# A nanobody against a viral tail protein

A tryptophan on one of the target's strands marks this site, alongside hydrophobic strand residues and loops bearing prolines, hydroxyl groups and positive charges. The target is a tail protein from a viral metagenome, possibly a single domain of it.

Target sequence: MAEGSVTVTTAATLIVAANPGREELVIESDTAFLWGITSSLATTNGINLAANDMLIFSTDARSYKGPVYGIVGSSTAHVHYVEILRQ

Starting nanobody: EVQLVESGGGLVQAGGSLRLSCAASGFTLSLGLTTWYRQAPGKEREWVAAIDPDGNTVYADSVKGRFTISRDNSKNTVYLQMNSLKPEDTAVYYCNVLVLVRRFVFEDYWGQGTQVTVSS

The predicted pose of the binder on its target:
Amino acid sequence: MAEGSVTVTTAATLIVAANPGREELVIESDTAFLWGITSSLATTNGINLAANDMLIFSTDARSYKGPVYGIVGSSTAHVHYVEILRQ
Amino acid sequence: EVQLVESGGGLVQAGGSLRLSCAASGFTLSLGLTTWYRQAPGKEREWVAAIDPDGNTVYADSVKGRFTISRDNSKNTVYLQMNSLKPEDTAVYYCNVLVLVRRFVFEDYWGQGTQVTVSS
């Protein structure tokens, strides 16, 4: 298990890097932000995650092992994540 | 139809080098996560190195500093440069691409594998 936090800004910000050993990923923030899977993330193409909602990539299907980026339209969001890794 | 074809495997002495290739058709590799896996006889398949759409790379601890993953977008091909090879690197090496096909839905595709044998 790995966990951490990232300050997401108005530029595409890497939250978690790709990890082929990932089994589960949970991401949340007390501040709404937009997310995507490449550095081409912009406020015009990102997927919204509302404040205090959780973005969950789990093993129920196939877990997402690629990178996740965040961006905000203004100010910052403090984004927290937990990553469950294959033993 | 997505197809991945690995090549470049062979027999090599310990300390030697090989370069594996994974050529893709039916899918542009820069749109997904490409991962090299390997599987030795009697062992579980394990990941070795990956390259993401932006070109960022990640390596398993057992190969860091010896292996380098790269991508040539003009040839739609991902490479694994393997240096300082050890007998424990002996395995079938597989190329995998992981694609996000819609929100929270993923598919992956596998090549047939290429054998790497490192003699002591």

Every structure and binding outcome here was computed, not measured. Numbering is sequential along each chain. Each round mutated the incumbent, the best binder so far.

Initially, the binder's CDR3 lay against target Trp35, Ile47, Phe57, Tyr64 and Lys65. CDR2 met target Thr38, Ser39, Pro67 and Tyr69, while side chains from CDR1, CDR2 and the framework gathered around target Pro20.

## CDR3 beside the target's basic loop

Taken alone, the Glu107 to Leu variant was predicted to bind far less tightly than the starting design. Glu107 had only grazed target Arg62, and the variant could not be placed reliably. Losing a negative charge near that arginine may have mattered, but so slight a contact explained little.

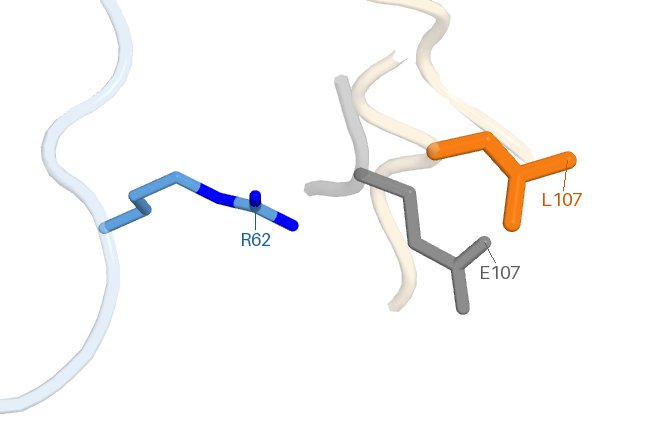
Glu107 to Leu overlaid on the earlier pose near Arg62, with the old side chain gray, the new one orange and target residues blue. Here and below, any dashes link polar atoms that lie close in one sampled model; the description keeps to bonds found in a majority of the models.

Mutating Leu98 to Glu greatly tightened the predicted grip, and the variant became the incumbent. Leucine had simply rested against target Lys65. Glutamate kept that packing, reached Tyr64, and formed a salt bridge and a backbone hydrogen bond with Lys65. These polar bonds apparently outweighed binder Leu33 losing touch with target Ala18.

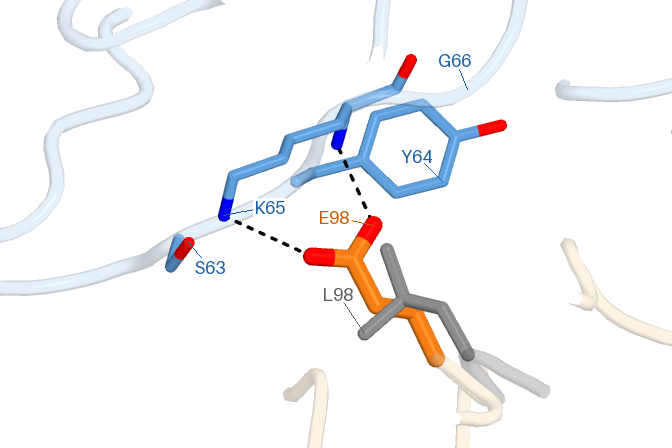
Leu98 to Glu beside target Ser63, Tyr64, Lys65 and Gly66.

## The CDR2 aspartates

Asp54 to Tyr yielded a far looser binder in the prediction. The aspartate had packed against target Thr38 and Ser39, hydrogen bonding to the Ser39 backbone and to the Ser39 and Tyr69 side chains. With tyrosine, no dependable pose emerged. A large ring probably could not reproduce that compact network.

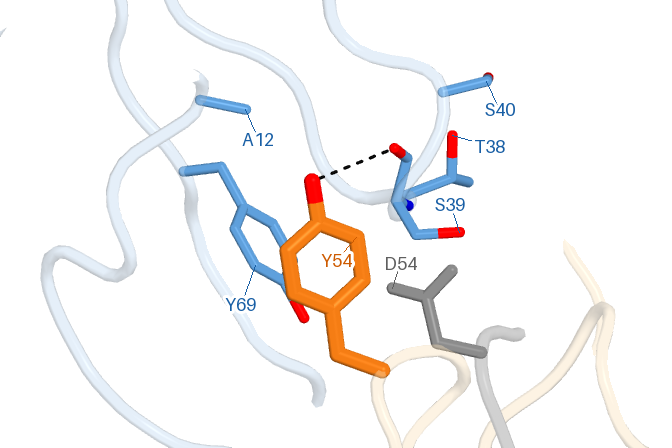
Asp54 to Tyr near target Thr38, Ser39 and Tyr69.

The Asp52 to Ile variant was expected to bind much more weakly than the incumbent. Both side chains packed on target Pro67, although binder Leu33 lost its contact with target Gly66. A branched hydrophobe might seem suited to a proline ring, but it gained no new partner and may have disturbed the neighboring loops.

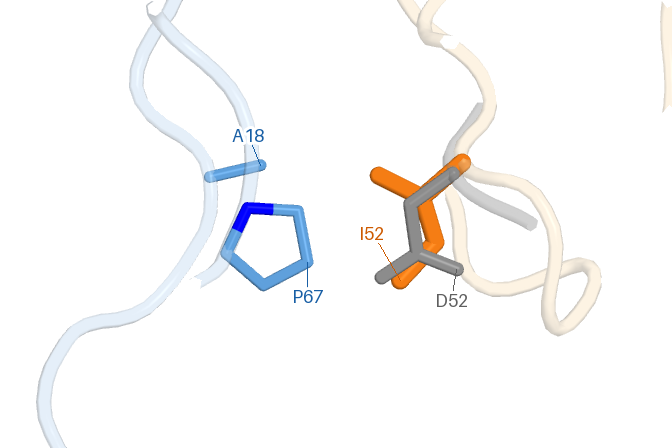
Asp52 to Ile with target Ala18 and Pro67.

Replacing Asp54 with Asn sharply loosened the modelled grip and left no convincing pose. Asparagine is close in size but trades a charged oxygen for a hydrogen bond donor. Together with the tyrosine result, this suggested that target Ser39 and Tyr69 favored the carboxylate itself.

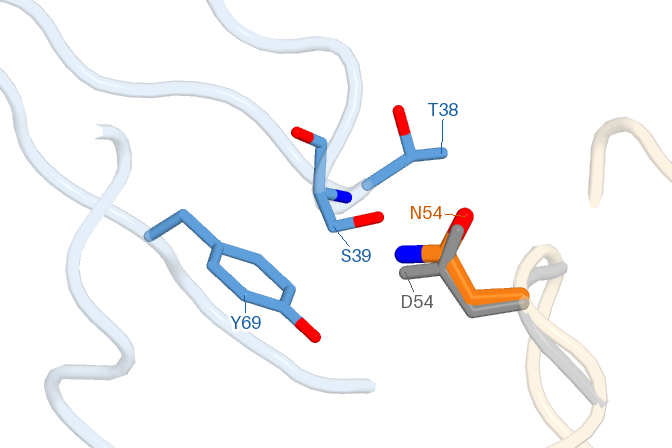
Asp54 to Asn overlaid on the earlier pose at target Thr38, Ser39 and Tyr69.

## Around target Trp35, Ile37 and Pro67

Leu31 to Lys and Phe104 to Thr together yielded a tighter predicted binder, and both were carried forward. Position 31 in CDR1 only brushed target Ile37 with either side chain. In CDR3, Phe104 had packed on target Trp35 and Ile47, and threonine retained Trp35. An aromatic ring thus seemed dispensable there, though neither mutation could be credited alone.

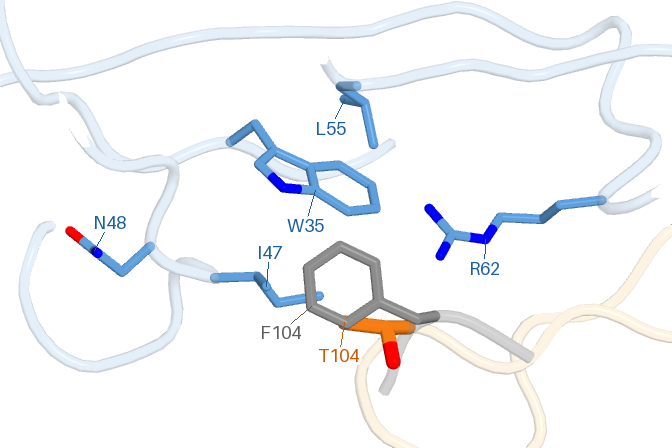
Phe104 to Thr near target Trp35, Ile47 and Leu55.

Asp52 to Ile, applied to this new incumbent, was again predicted to bind far less tightly. Aspartate had still packed on target Pro67, but this time the isoleucine variant found no reliable placement. The changes elsewhere had not made it tolerable.

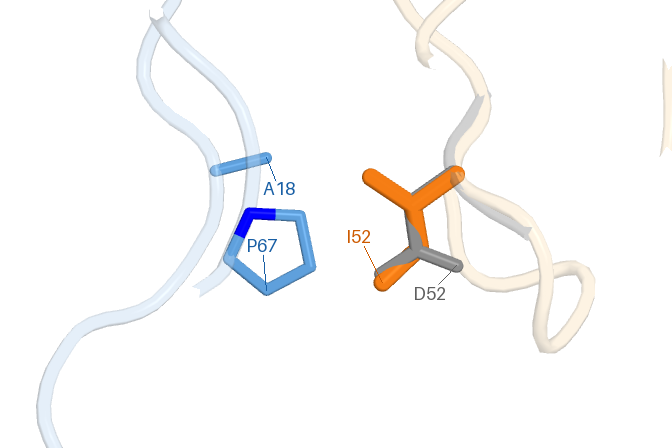
Asp52 to Ile overlaid on the earlier pose beside target Ala18 and Pro67.

Changing Arg103 to Gly tightened the computed grip, giving a new incumbent. Arginine had leaned on target Ile47, whereas glycine hardly reached Ile47 or Trp35. Elsewhere, binder Leu100 gained target Trp35, Leu33 regained target Ala18, and Glu98 added a hydrogen bond to the target's Gly66 backbone. Glu98 gave up its salt bridge, and binder Phe106 left target Ile37. A smaller, more flexible residue plausibly let CDR3 settle better.

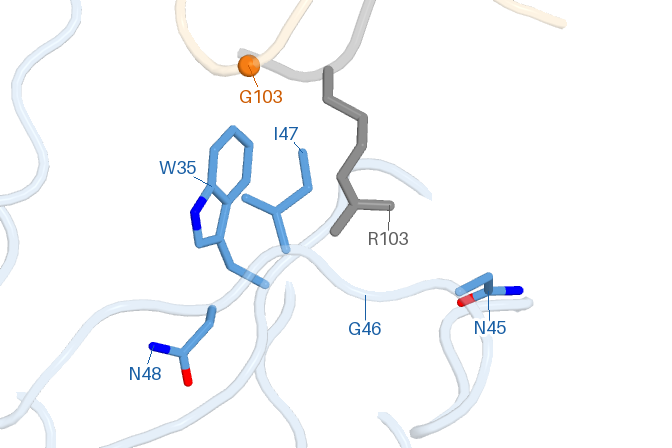
Arg103 to Gly near target Trp35, Ile47 and Asn48.

## Near target Tyr69 and Lys65

Asn56 to Ile yielded a binder predicted to be about equivalent to the incumbent, and was not kept. Either side chain at this CDR2 position merely skimmed target Tyr69, presumably too lightly for its polarity to matter.

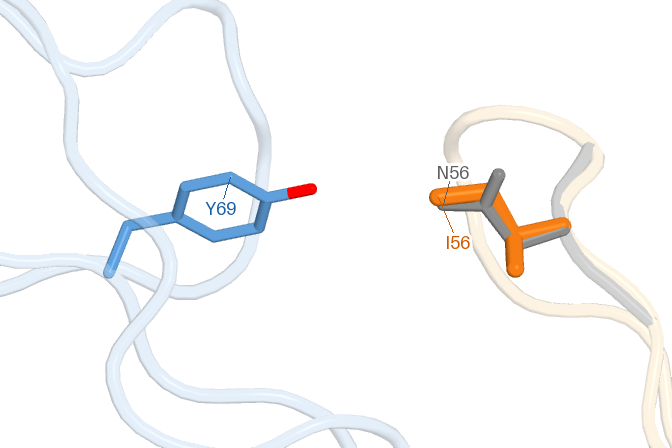
Asn56 to Ile beside target Tyr69.

Reverting Glu98 to Leu gave a variant expected to bind far less tightly. Glutamate had packed on target Tyr64 and Lys65 and hydrogen bonded to the backbone of Lys65 and Gly66. The binder now adopted a different pose, with leucine against target Trp35 and Phe57. Those backbone bonds probably helped fix its orientation.

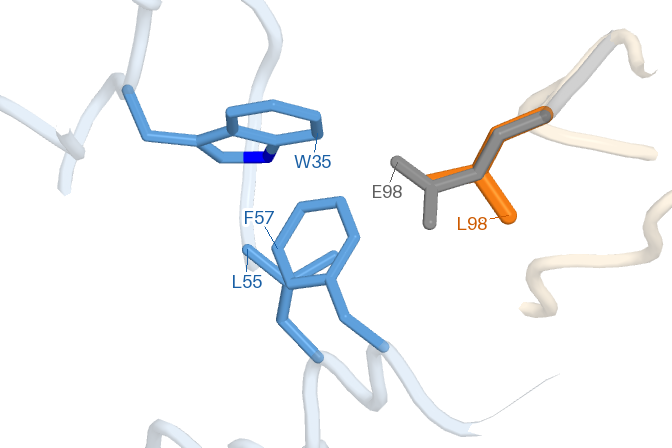
Glu98 to Leu near target Trp35, Leu55 and Phe57, with the old binder overlaid on the new pose.

Mutating Glu98 to Ile also greatly weakened the predicted grip, and no trustworthy pose resulted. Like leucine, isoleucine has no side-chain acceptor to offer the target's Lys65 and Gly66 backbone, which supported the same reading.

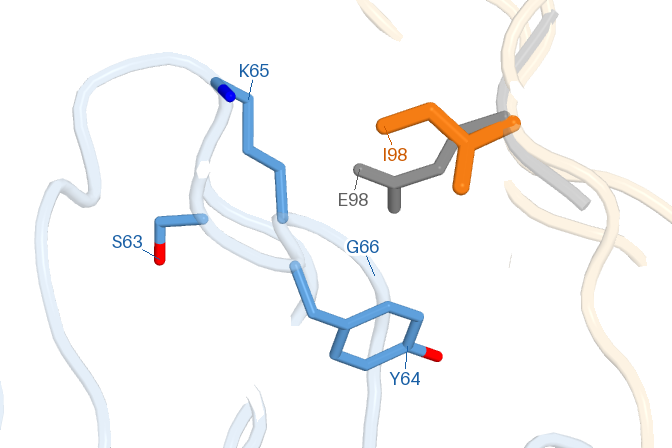
Glu98 to Ile overlaid on the earlier pose at target Tyr64, Lys65 and Gly66.

## The target's prolines and Arg62

Pro53 to Gly, combined with Asp108 to Ser, yielded a far looser modelled binder. Pro53 had packed on target Thr38 and Pro67, and Asp108 had formed a salt bridge with target Arg62. Neither replacement held a lasting contact. The contacts gained with Gly103 also disappeared, while those lost then returned, including Glu98's salt bridge. A floppier CDR2, the missing charge, or both could have been responsible.

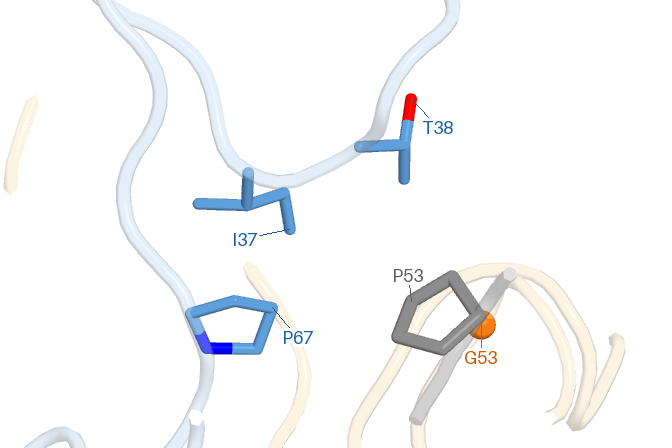
Pro53 to Gly near target Ile37, Thr38 and Pro67.

The variant carrying Val58 to Ile and Arg102 to Ser was predicted to bind less tightly. Isoleucine kept valine's packing on target Pro20 and added Asn19, while position 102 had no stable partner before or after. Binder Leu100 lost target Tyr64. The extra reach brought no net benefit, but the cost could not be assigned to either mutation.

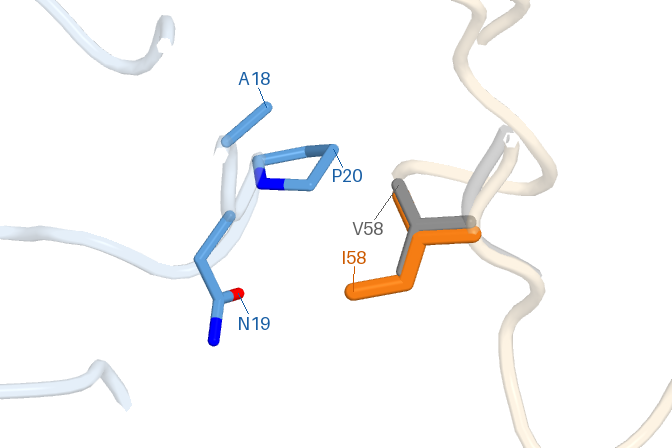
Val58 to Ile beside target Ala18, Asn19 and Pro20.

## CDR3 on the aromatic surface

Changing Gly103 to Ile loosened the predicted grip. Isoleucine packed on target Trp35 and Ile47, which glycine had scarcely touched, and binder Asp108 added packing on target Arg62. However, binder Leu100 again lost target Tyr64. Since glycine outperformed both arginine and isoleucine, room or flexibility seemed more useful here than direct contact.

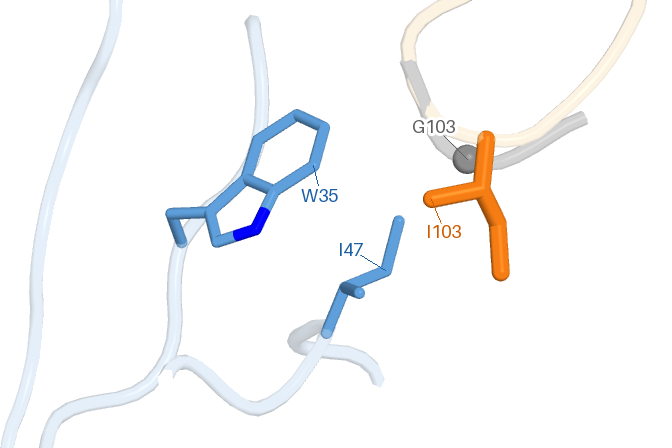
Gly103 to Ile against target Trp35 and Ile47.

Phe106 to Tyr yielded a much weaker binder in the model. Phenylalanine had nestled among target Phe57, Arg62, Ser63 and Tyr64. With tyrosine the pose shifted, the ring lay against target Trp35 and Leu55, and binder Asp108 lost its salt bridge to Arg62. The original niche probably could not accommodate the added hydroxyl.

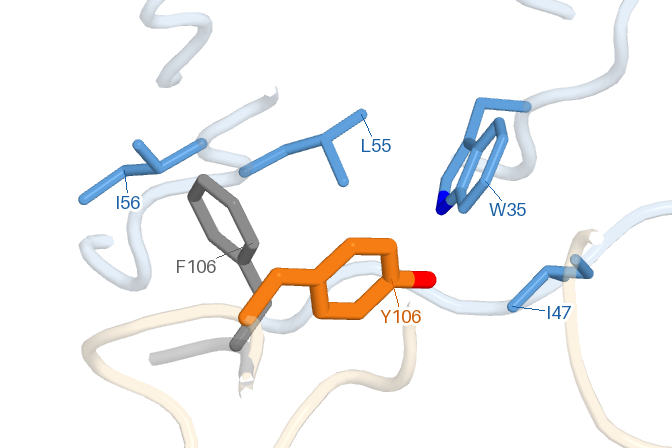
Phe106 to Tyr near target Trp35, Ile47 and Leu55, with the old binder overlaid on the new pose.

## CDR2 against target Pro67

The Asp52 to Leu variant was expected to bind far less tightly than the incumbent. In place of aspartate's packing on target Pro67, there was no credible pose. Moving the branch point did not help, so isoleucine's particular shape was unlikely to have been the whole problem.

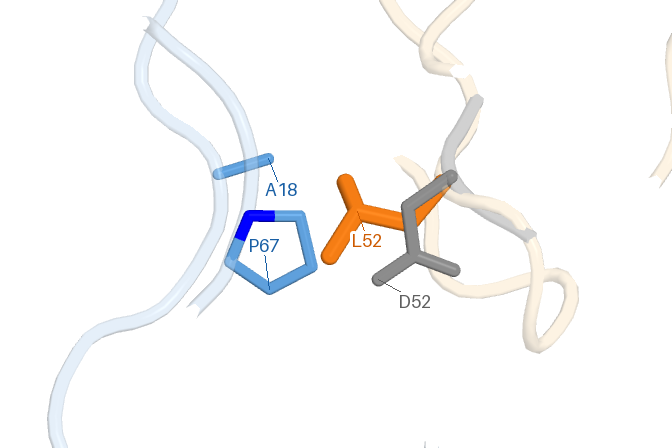
Asp52 to Leu overlaid on the earlier pose near target Ala18 and Pro67.

Replacing Asp52 with Asn markedly loosened the computed grip as well. Packing on target Pro67 survived, but binder Leu33 lost target Ala18, Glu98 lost its bond to target Gly66, and Leu100 lost target Trp35. Direct contacts did not explain the preference for aspartate. Its carboxylate may have shaped CDR2 or complemented the target's nearby positive charge.

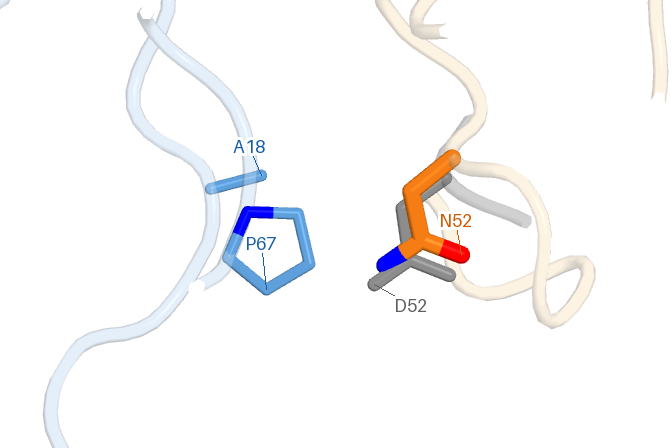
Asp52 to Asn with target Ala18 and Pro67.

## What the target favored

The best design carried Leu31 to Lys, Leu98 to Glu, Arg103 to Gly and Phe104 to Thr. It had a confidently modelled interface and was predicted to bind far more tightly than the start.

Final nanobody: EVQLVESGGGLVQAGGSLRLSCAASGFTLSKGLTTWYRQAPGKEREWVAAIDPDGNTVYADSVKGRFTISRDNSKNTVYLQMNSLKPEDTAVYYCNVEVLVRGTVFEDYWGQGTQVTVSS

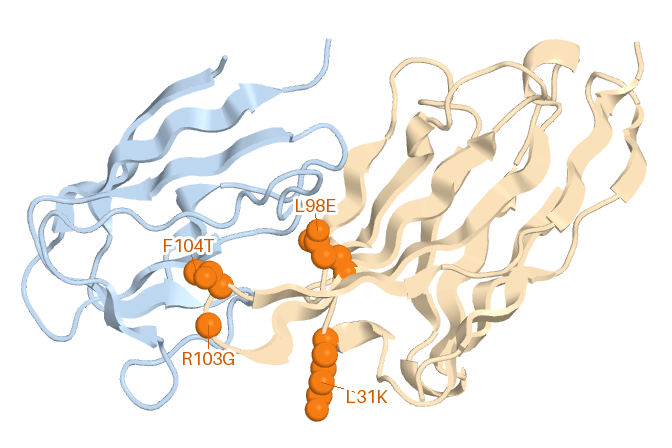
The final complex, with the target pale blue, the binder pale orange and side chains that differ from the start as orange spheres.

The predictions favored acidic side chains at three binder positions: Glu98 against the target's Lys65 and Gly66 backbone, Asp54 against Ser39 and Tyr69, and Asp52 beside Pro67. Glu98's backbone bonds appeared to matter more than its salt bridge. Glu107, Pro53 and Asp108 also looked worth retaining, although the last two were only changed together.

On the aromatic surface, the models favored phenylalanine at binder position 106 against target Phe57 and Tyr64, and glycine at 103, with threonine sufficient at 104. Other contacts were never probed by mutation: binder Leu100 across target Trp35, Ile37, Phe57 and Tyr64; Leu33 on target Ala18, Lys65 and Gly66; Thr35, Trp47 and Ala50 around target Pro20; and a salt bridge from framework Glu44 to target Arg86.

The predictions argued against hydrophobes in place of the key acids, asparagine at 52 or 54, bulk at 103 and a hydroxyl on the ring at 106.